Engineer: A phenylalanine stands between a leucine-rich patch and a run of basic residues on our target, serine O-acetyltransferase from Lactobacillus.

The target sequence is: MATEEKYGTNLTFYAYIKDGISRYLLMLRIRELCQYRLNNDTAGIKKLALRLLNHFLRKRIIKLGIKLGFDISINSVVPGIRIDHYGFLAINEKASVGMNCHIYGDVTIGIQNSKDKKGPKLGDNVTIGAGARILGPIRVASNTIIGANAVVIKDVDIEGSIVAGVPAKVIEKNMEK

The starting minibinder, our first lead, is: SEEEAQRTLLEAVEVFESVAEETDDEEIKEELDFGKMFLLIAIAFGEGENLEEKVDEILKDNPELKEAFRKVIDVVFGQ

The two are predicted to dock like this:
Amino acid sequence: MATEEKYGTNLTFYAYIKDGISRYLLMLRIRELCQYRLNNDTAGIKKLALRLLNHFLRKRIIKLGIKLGFDISINSVVPGIRIDHYGFLAINEKASVGMNCHIYGDVTIGIQNSKDKKGPKLGDNVTIGAGARILGPIRVASNTIIGANAVVIKDVDIEGSIVAGVPAKVIEKNMEK
Amino acid sequence: SEEEAQRTLLEAVEVFESVAEETDDEEIKEELDFGKMFLLIAIAFGEGENLEEKVDEILKDNPELKEAFRKVIDVVFGQ
């Protein structure tokens, strides 16, 4: 919802988006809308159009993703995400990233083991420094700042924490109350 | 008919893909892919106003695609 408002609801705007990251995110949002509609109440030619659109958007998302270095699953990122740079960014389907998170690039958010049933669950307003790896069935509280190159493999329970290092540890609790 | 409309849409998509296969220019392929996705968005989400004008603007250099797109619009909206 927030990303849809941020990028506008005018689908014709798609034709004029030249920024690759914005175009990628818009295609993710449209595909999420397609899946939502297909799962709920759609019939006839609209259903066929949604299925075809979903199919072709998936192909375009993959193609543009290879070019940008992005591998982001639909429904893993709540709208409002901010991504500053192209470059490696992987967000697994089992992960969830809350509202208004900010990713600086070269980031992995995913499962640690192929048998994991859950991935990382990040709250709202999390800042993710360049090169960070957030792995496993862990929770990261809202307003956390994850330092560059941090490897977060344990829960971060306190909102506003600053974590850094390999493995990441809380180095400062955010003093804003 | 509903079945006729769906068959017409599938035929139009096939035309888009066939024309895209005939070129090696990646920019042209992207424009064709956009035209295809725009058609599908218009049908899926009910944004059909000015579709004829948009078809003329986007596909003016591609008469085969323009005709395919117009046929789908006529079956779905024009009757």
């Amino acid at each position: 919802m927030a990303t849809e408002e941020k990028y506008g609801t005018n689908l014709t705007f798609y034709a004029y988006i030249k920024d690759g990251i914005s175009r990628y995110l818009l295609m993710l949002r449209i595909r999420e809308l397609c899946q939502y509609r297909l799962n709920n109440d759609t019939a006839g030619i609209k259903k066929l159009a949604l299925r075809l659109l979903n199919h072709f958007l998936r192909k375009r998302i993959i193609k543009l993703g290879i070019k940008l270095g992005f591998d982001i699953s639909i429904n893993s990122v709540v709208p409002g995400i901010r991504i500053d740079h192209y470059g490696f960014l992987a967000i697994n389907e089992k992960a969830s990233v809350g509202m208004n998170c900010h990713i600086y690039g070269d980031v992995t958010i995913g499962i640690q083991n192929s048998k994991d049933k859950k991935g990382p669950k990040l709250g709202d307003n999390v800042t993710i420094g360049a090169g960070a790896r957030i792995l496993g069935p862990i929770r990261v509280a809202s307003n956390t700042i994850i330092g560059a190159n941090a490897v977060v493999i344990k829960d971060v329970d306190i909102e506003g924490s600053i974590v850094a290092g390999v493995p990441a540890k809380v180095i400062e609790k955010n003093m804003e109350k | 008919s509903e079945e006729e409309a769906q068959r017409t849409l599938l035929e139009a998509v096939e035309v888009f893909e066939s024309v895209a296969e005939e070129t090696d220019d990646e920019e042209i392929k992207e424009e064709l892919d956009f035209g295809k996705m725009f058609l599908l968005i218009a049908i899926a989400f009910g944004e059909g106003e000015n579709l004829e004008e948009k078809v003329d603007e986007i596909l003016k250099d591609n008469p085969e695609l323009k005709e395919a797109f117009r046929k789908v619009i006529d079956v779905v909206f024009g009757q």

Analyst: Every structure and binding effect we discuss is predicted, and none is measured.

Engineer: On binder helix 2, A44 touches target A49 and L50 and makes a backbone hydrogen bond to target R37. Binder F45 nestles among target L11, L33, C34, R37 and L50. Is A44K with F45A likely to strengthen binding?

Analyst: No, it probably weakens it greatly, and no reliable bound arrangement emerges. Crowding a charge into a greasy spot and removing the neighboring ring could both contribute.

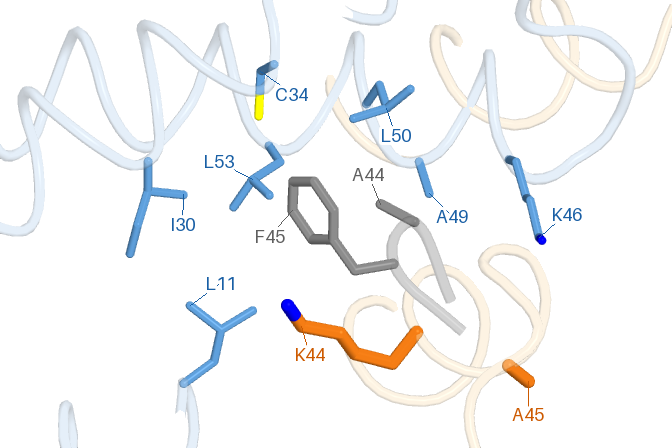
A44K and F45A are overlaid on the earlier pose near target C34, A49 and L50, with old side chains gray, new ones orange and target residues blue. Only one of the repeated predictions is pictured each time, with dashes for its possible hydrogen bonds; a bond that most other predictions lack is treated as absent in the text.

Engineer: Assuming F45Q alone were built, changing only that ring, would it beat the current lead at binding?

Analyst: Probably not; it is predicted to fall short, with its placement uncertain. A polar amide seems a poor substitute for phenylalanine among the target's leucines.

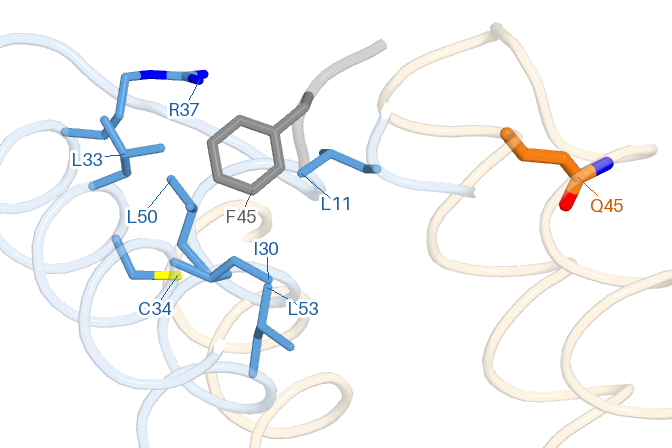
F45Q is overlaid on the earlier pose beside target L33, R37 and L50.

Engineer: On binder helix 1, A5 grazes target I45, and Q6 rests against target I45 and L48. Following A5L and Q6Y, how does binding compare?

Analyst: It is predicted to be far worse than the current lead's, with no dependable docking. Two larger side chains may crowd target I45, though neither can be singled out.

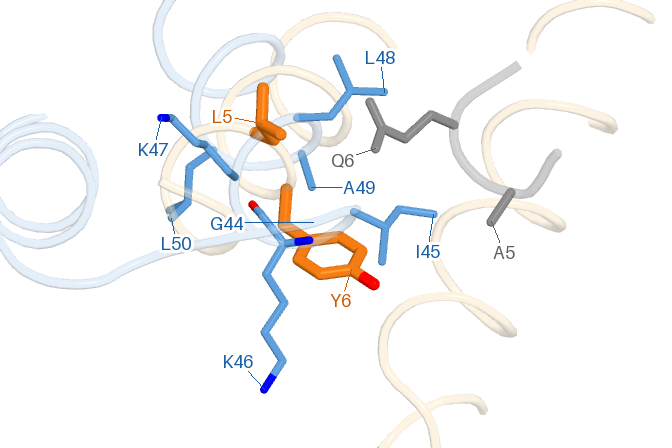
A5L and Q6Y are overlaid on the earlier pose near target I45 and L48.

Engineer: On binder helix 2, K36 lies against target F56, and F38 against target T12. Does K36Q with F38Y improve binding, or is it a liability?

Analyst: It improves predicted binding, and this variant becomes the current lead. Both residues keep their partners, so the contacts don't explain the gain. Shedding a positive charge near a basic target helix may help, as may a hydroxyl near threonine.

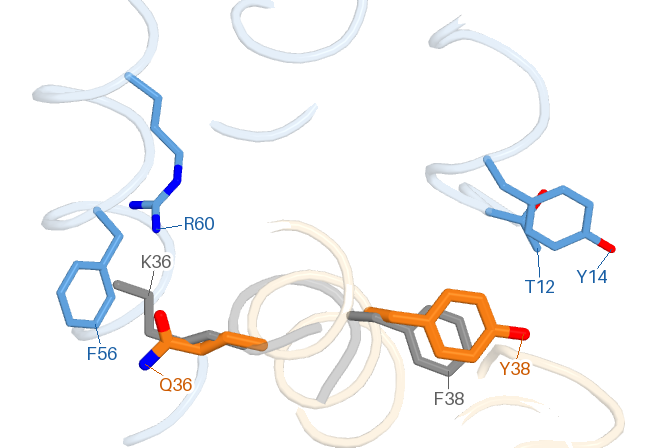
K36Q and F38Y appear with target T12, Y14, F56 and R60.

Engineer: Binder E26, on helix 2, forms a salt bridge with target K63, and binder Y38 touches target T12. Tell me whether E26K with the reversion Y38F raises, lowers or preserves binding.

Analyst: It lowers predicted binding sharply, leaving no trustworthy complex. The starting design docks with phenylalanine at 38, so the likelier cause is the charge reversal, which would repel target K63.

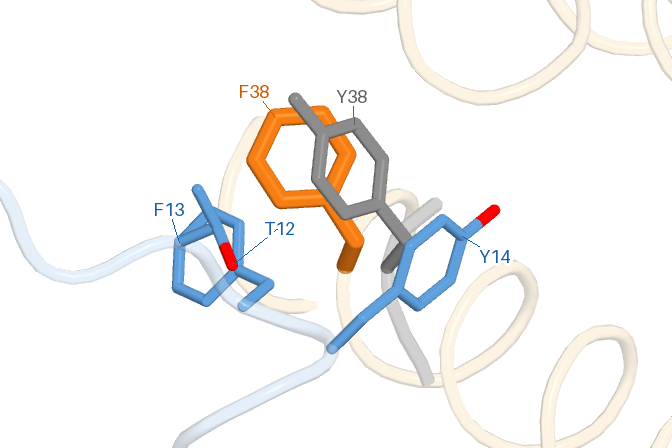
Y38F is shown beside target T12, F13 and Y14.

Engineer: Binder Q6 contacts target I45 and L48, while I41, on binder helix 2, contacts target L11 and L53. Is Q6E with I41A likely to strengthen binding?

Analyst: No, it is probably neutral, so the current lead stays. E6 keeps both partners, while A41 only brushes target L53. Binder M37 and F45 now reach that leucine, perhaps compensating, although M37 leaves target F56.

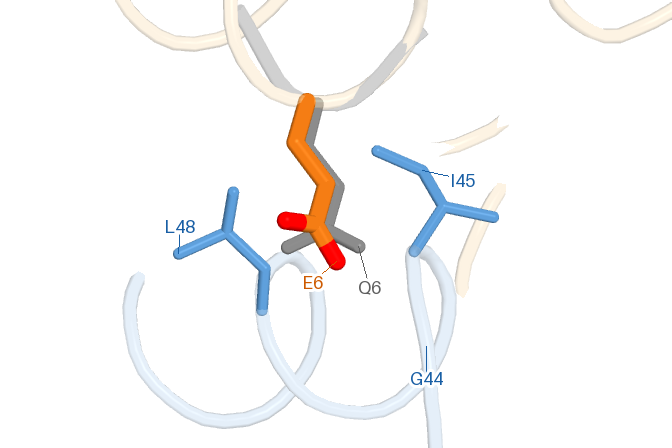
Q6E is shown with target G44, I45 and L48.

Engineer: Binder A44 still sits against target A49 and L50, and binder F45 against target L33, C34, R37 and L50. If A44L with F45Y were built, would it outbind the current lead?

Analyst: Probably not; it is expected to fall far short, and finds no convincing fit. Position 44 may lack room for leucine, or the tyrosine hydroxyl may be costly to bury.

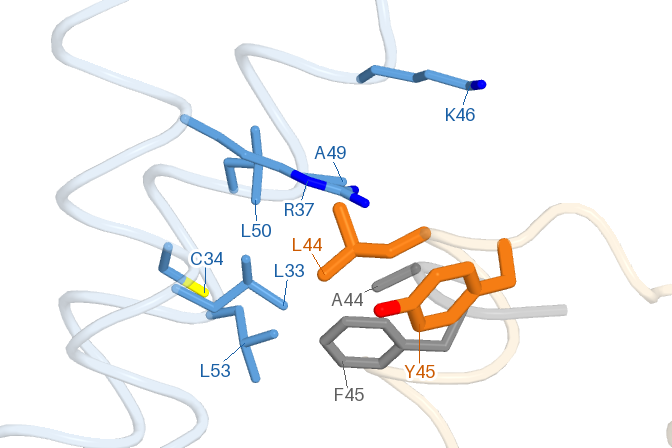
A44L and F45Y appear among target L33, R37, A49 and L50.

Engineer: Binder M37, on helix 2, lies across target F56 and L57, two turns from where A44 meets target A49 and L50. Following M37Y and A44W, how does the variant compare?

Analyst: Its computed binding is much worse than the current lead's, and its position is unresolved. Rigid rings may prop the helices apart. Every enlargement of A44 so far fares badly, though always alongside another mutation.

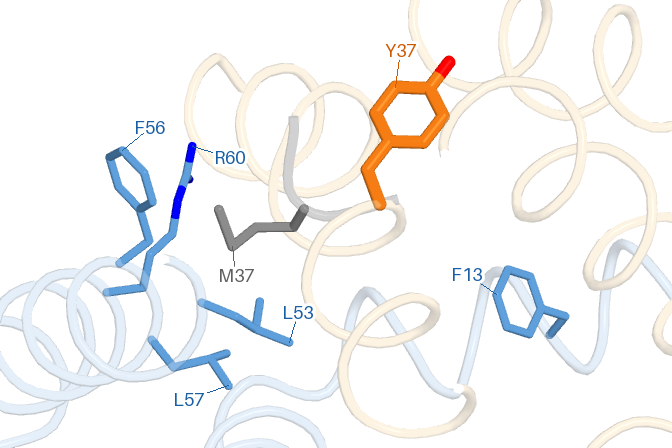
M37Y is shown near target L53, F56 and L57.

Engineer: M37R replaces that same methionine, and K54R alters a residue on binder helix 3 with no lasting target contact. Is the pair an improvement or a liability?

Analyst: It is a severe predicted liability, with no settled binding mode. I suspect M37R, which brings charge to a hydrophobic patch near target R60, whereas K54R is conservative.

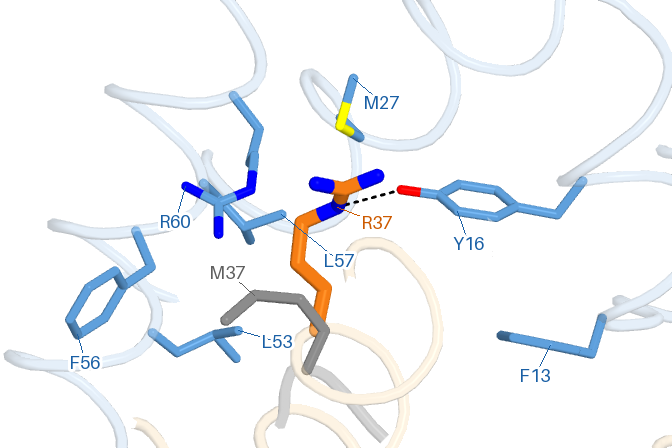
M37R is shown with target F56, L57 and R60.

Engineer: On binder helix 1, E2 touches target G44 and hydrogen bonds to the backbone of target I45, while E17 leans on target F56. Does E2K with E17D raise, lower or preserve binding?

Analyst: It lowers modelled binding greatly, and the new contacts can't be assigned reliably. Lysine's side chain cannot accept a backbone hydrogen bond as glutamate's can, and aspartate has less reach. Either could matter.

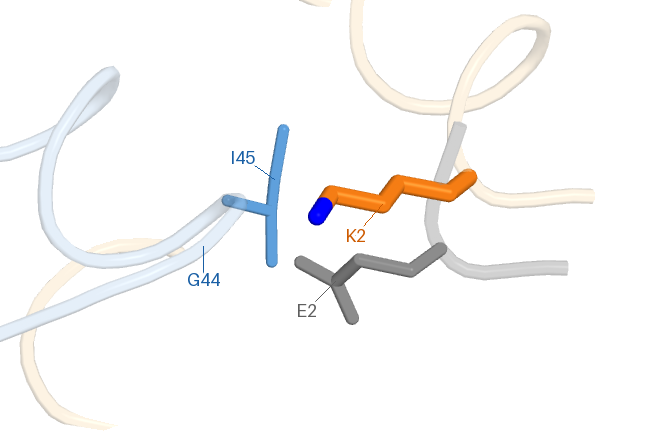
E2K appears beside target G44 and I45.

Engineer: On binder helix 2, D33 forms a salt bridge with target R60, and I41 touches target L11 and L53. Is D33N with I41M likely to strengthen binding?

Analyst: No, it is probably neutral, and neither is kept. N33 loses the salt bridge but touches target F56 and R60, and M41 meets target I30 and L53. Binder Y38 gains target T9, while binder F34 loses target Y14. Gains and losses may cancel.

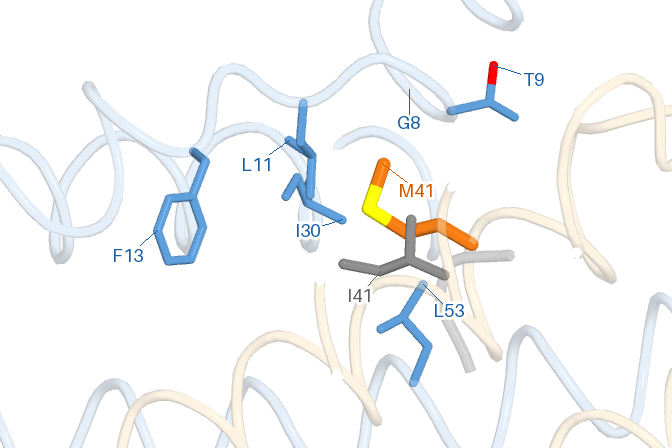
I41M is shown among target L11, I30 and L53.

Engineer: Binder A5 hardly reaches target I45, and I43, on binder helix 2, rests on target I45 and A49. Assuming A5M with I43V were built, would it beat the current lead?

Analyst: Most likely, yes; predicted binding improves, and both carry forward. M5 now lies against target I45, and V43 keeps both partners. Binder D33 gains target F56, although binder V13, F34 and M37 lose target F56, Y14 and L57, respectively. Flexible methionine and smaller valine may fit around target I45 better together, but their shares are unknown.

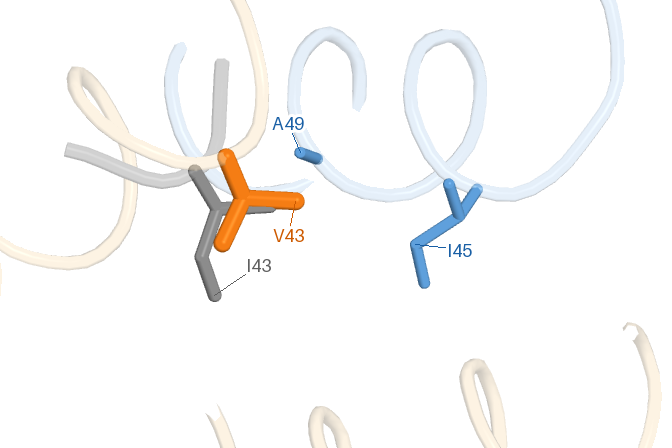
I43V is shown against target I45 and A49.

Engineer: Binder Q6 still contacts target I45 and L48, and V76, on binder helix 4, skims target I45. Following Q6L and V76E, how does binding compare?

Analyst: It is predicted to be far worse than the current lead's, with no credible docked structure. Position 6 may prefer a polar tip, consistent with glutamate being tolerated, or a charge at 76 may disturb the packing near target I45.

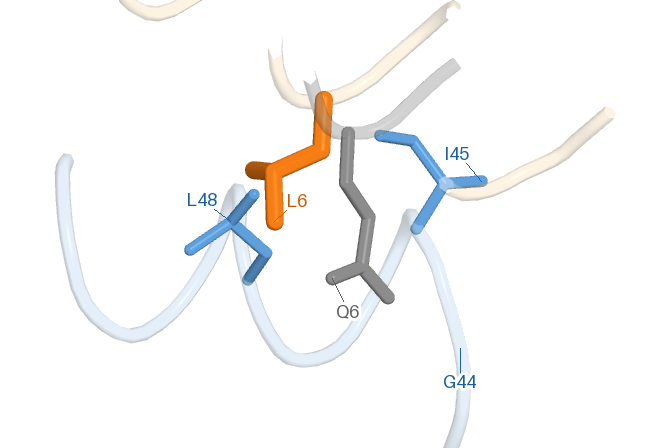
Q6L is overlaid on the earlier pose beside target G44, I45 and L48.

Engineer: In the current lead, binder I41 touches target L53. Does I41H improve binding, or is it a liability?

Analyst: It improves computed binding and is kept. H41 contacts target I30 instead. Binder M37 regains target L57, and binder E26 forms a salt bridge with target K67, though binder K29 nears the like-charged target K63. Methionine also reaches target I30 in a neutral variant, so that contact alone seems insufficient. Histidine's flat, polar ring may let the helix seat better.

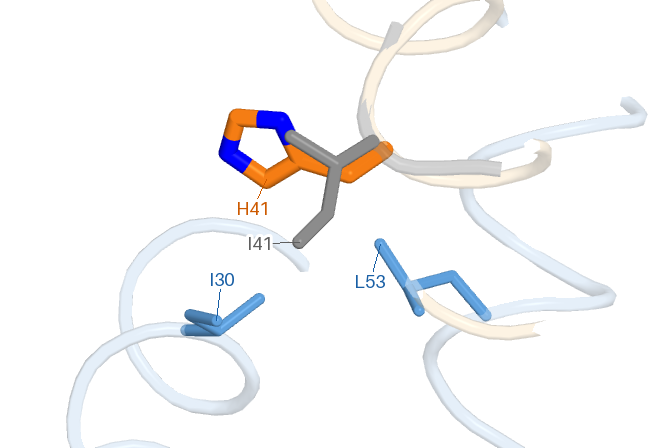
I41H appears with target I30 and L53.

Engineer: On binder helix 2, E31 touches target F13, and M37 contacts target Y16, F56 and L57. Tell me whether E31I with M37A raises, lowers or preserves binding.

Analyst: It lowers predicted binding, so neither is kept. I31 has no stable partner, and A37 retains only target F56. Binder H41 gains target L53 and binder K29 leaves target K63, but binder E2 and D33 lose packing against target I45 and R60, respectively. Losing methionine's reach plausibly hurts, though E31I may share the blame.

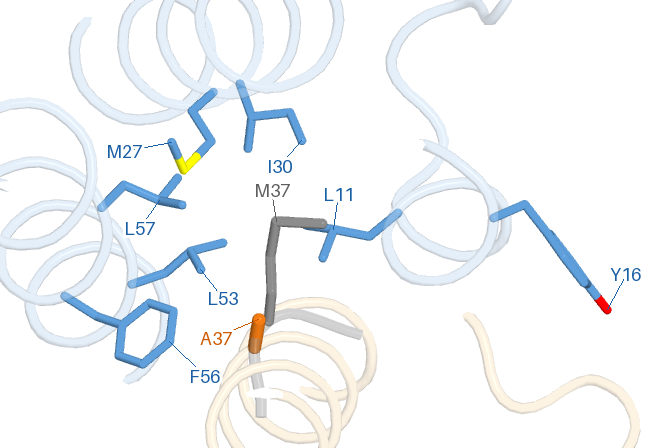
M37A is shown near target Y16, F56 and L57.

Engineer: Which design comes out best overall?

Analyst: The one carrying A5M, K36Q, F38Y, H41 in place of isoleucine, and I43V. It is predicted to bind far better than the start, with a confidently modelled interface.

Its sequence is: SEEEMQRTLLEAVEVFESVAEETDDEEIKEELDFGQMYLLHAVAFGEGENLEEKVDEILKDNPELKEAFRKVIDVVFGQ

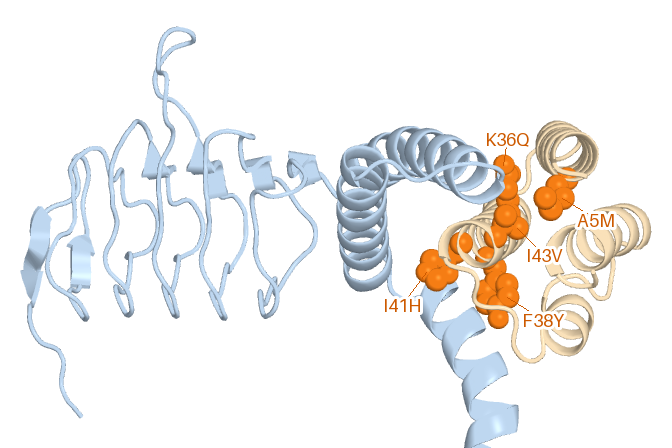
The final complex shows the target in pale blue and the binder in pale orange, with side chains that differ from the start as orange spheres.

Engineer: So what does this target want from a binder?

Analyst: The predictions favor a largely hydrophobic face built from two helices. On binder helix 1, M5, Q6, L9 and L10 cover the target's ridge of I45, L48 and L52, while binder E2 hydrogen bonds to the target backbone.

On binder helix 2, they favor flexible M37 against target Y16, F56 and L57, leucine at 40 against target L52 and L53, and histidine at 41 beside target I30. Compact V43 and A44 sit by target A49, and a nonpolar ring at 45 meets target L33, R37 and L50. Around this core, binder E17 and D33 pair with target R60, E26 with target K67, and E30 with target R23.

They disfavor glutamine at binder position 45. With less certainty, because the mutations come in pairs, they favor keeping Q36 and Y38, and avoiding bulk at 44, lysine at 2 or 26, leucine or tyrosine at 6, glutamate at 76, and a charged, aromatic or tiny side chain at 37.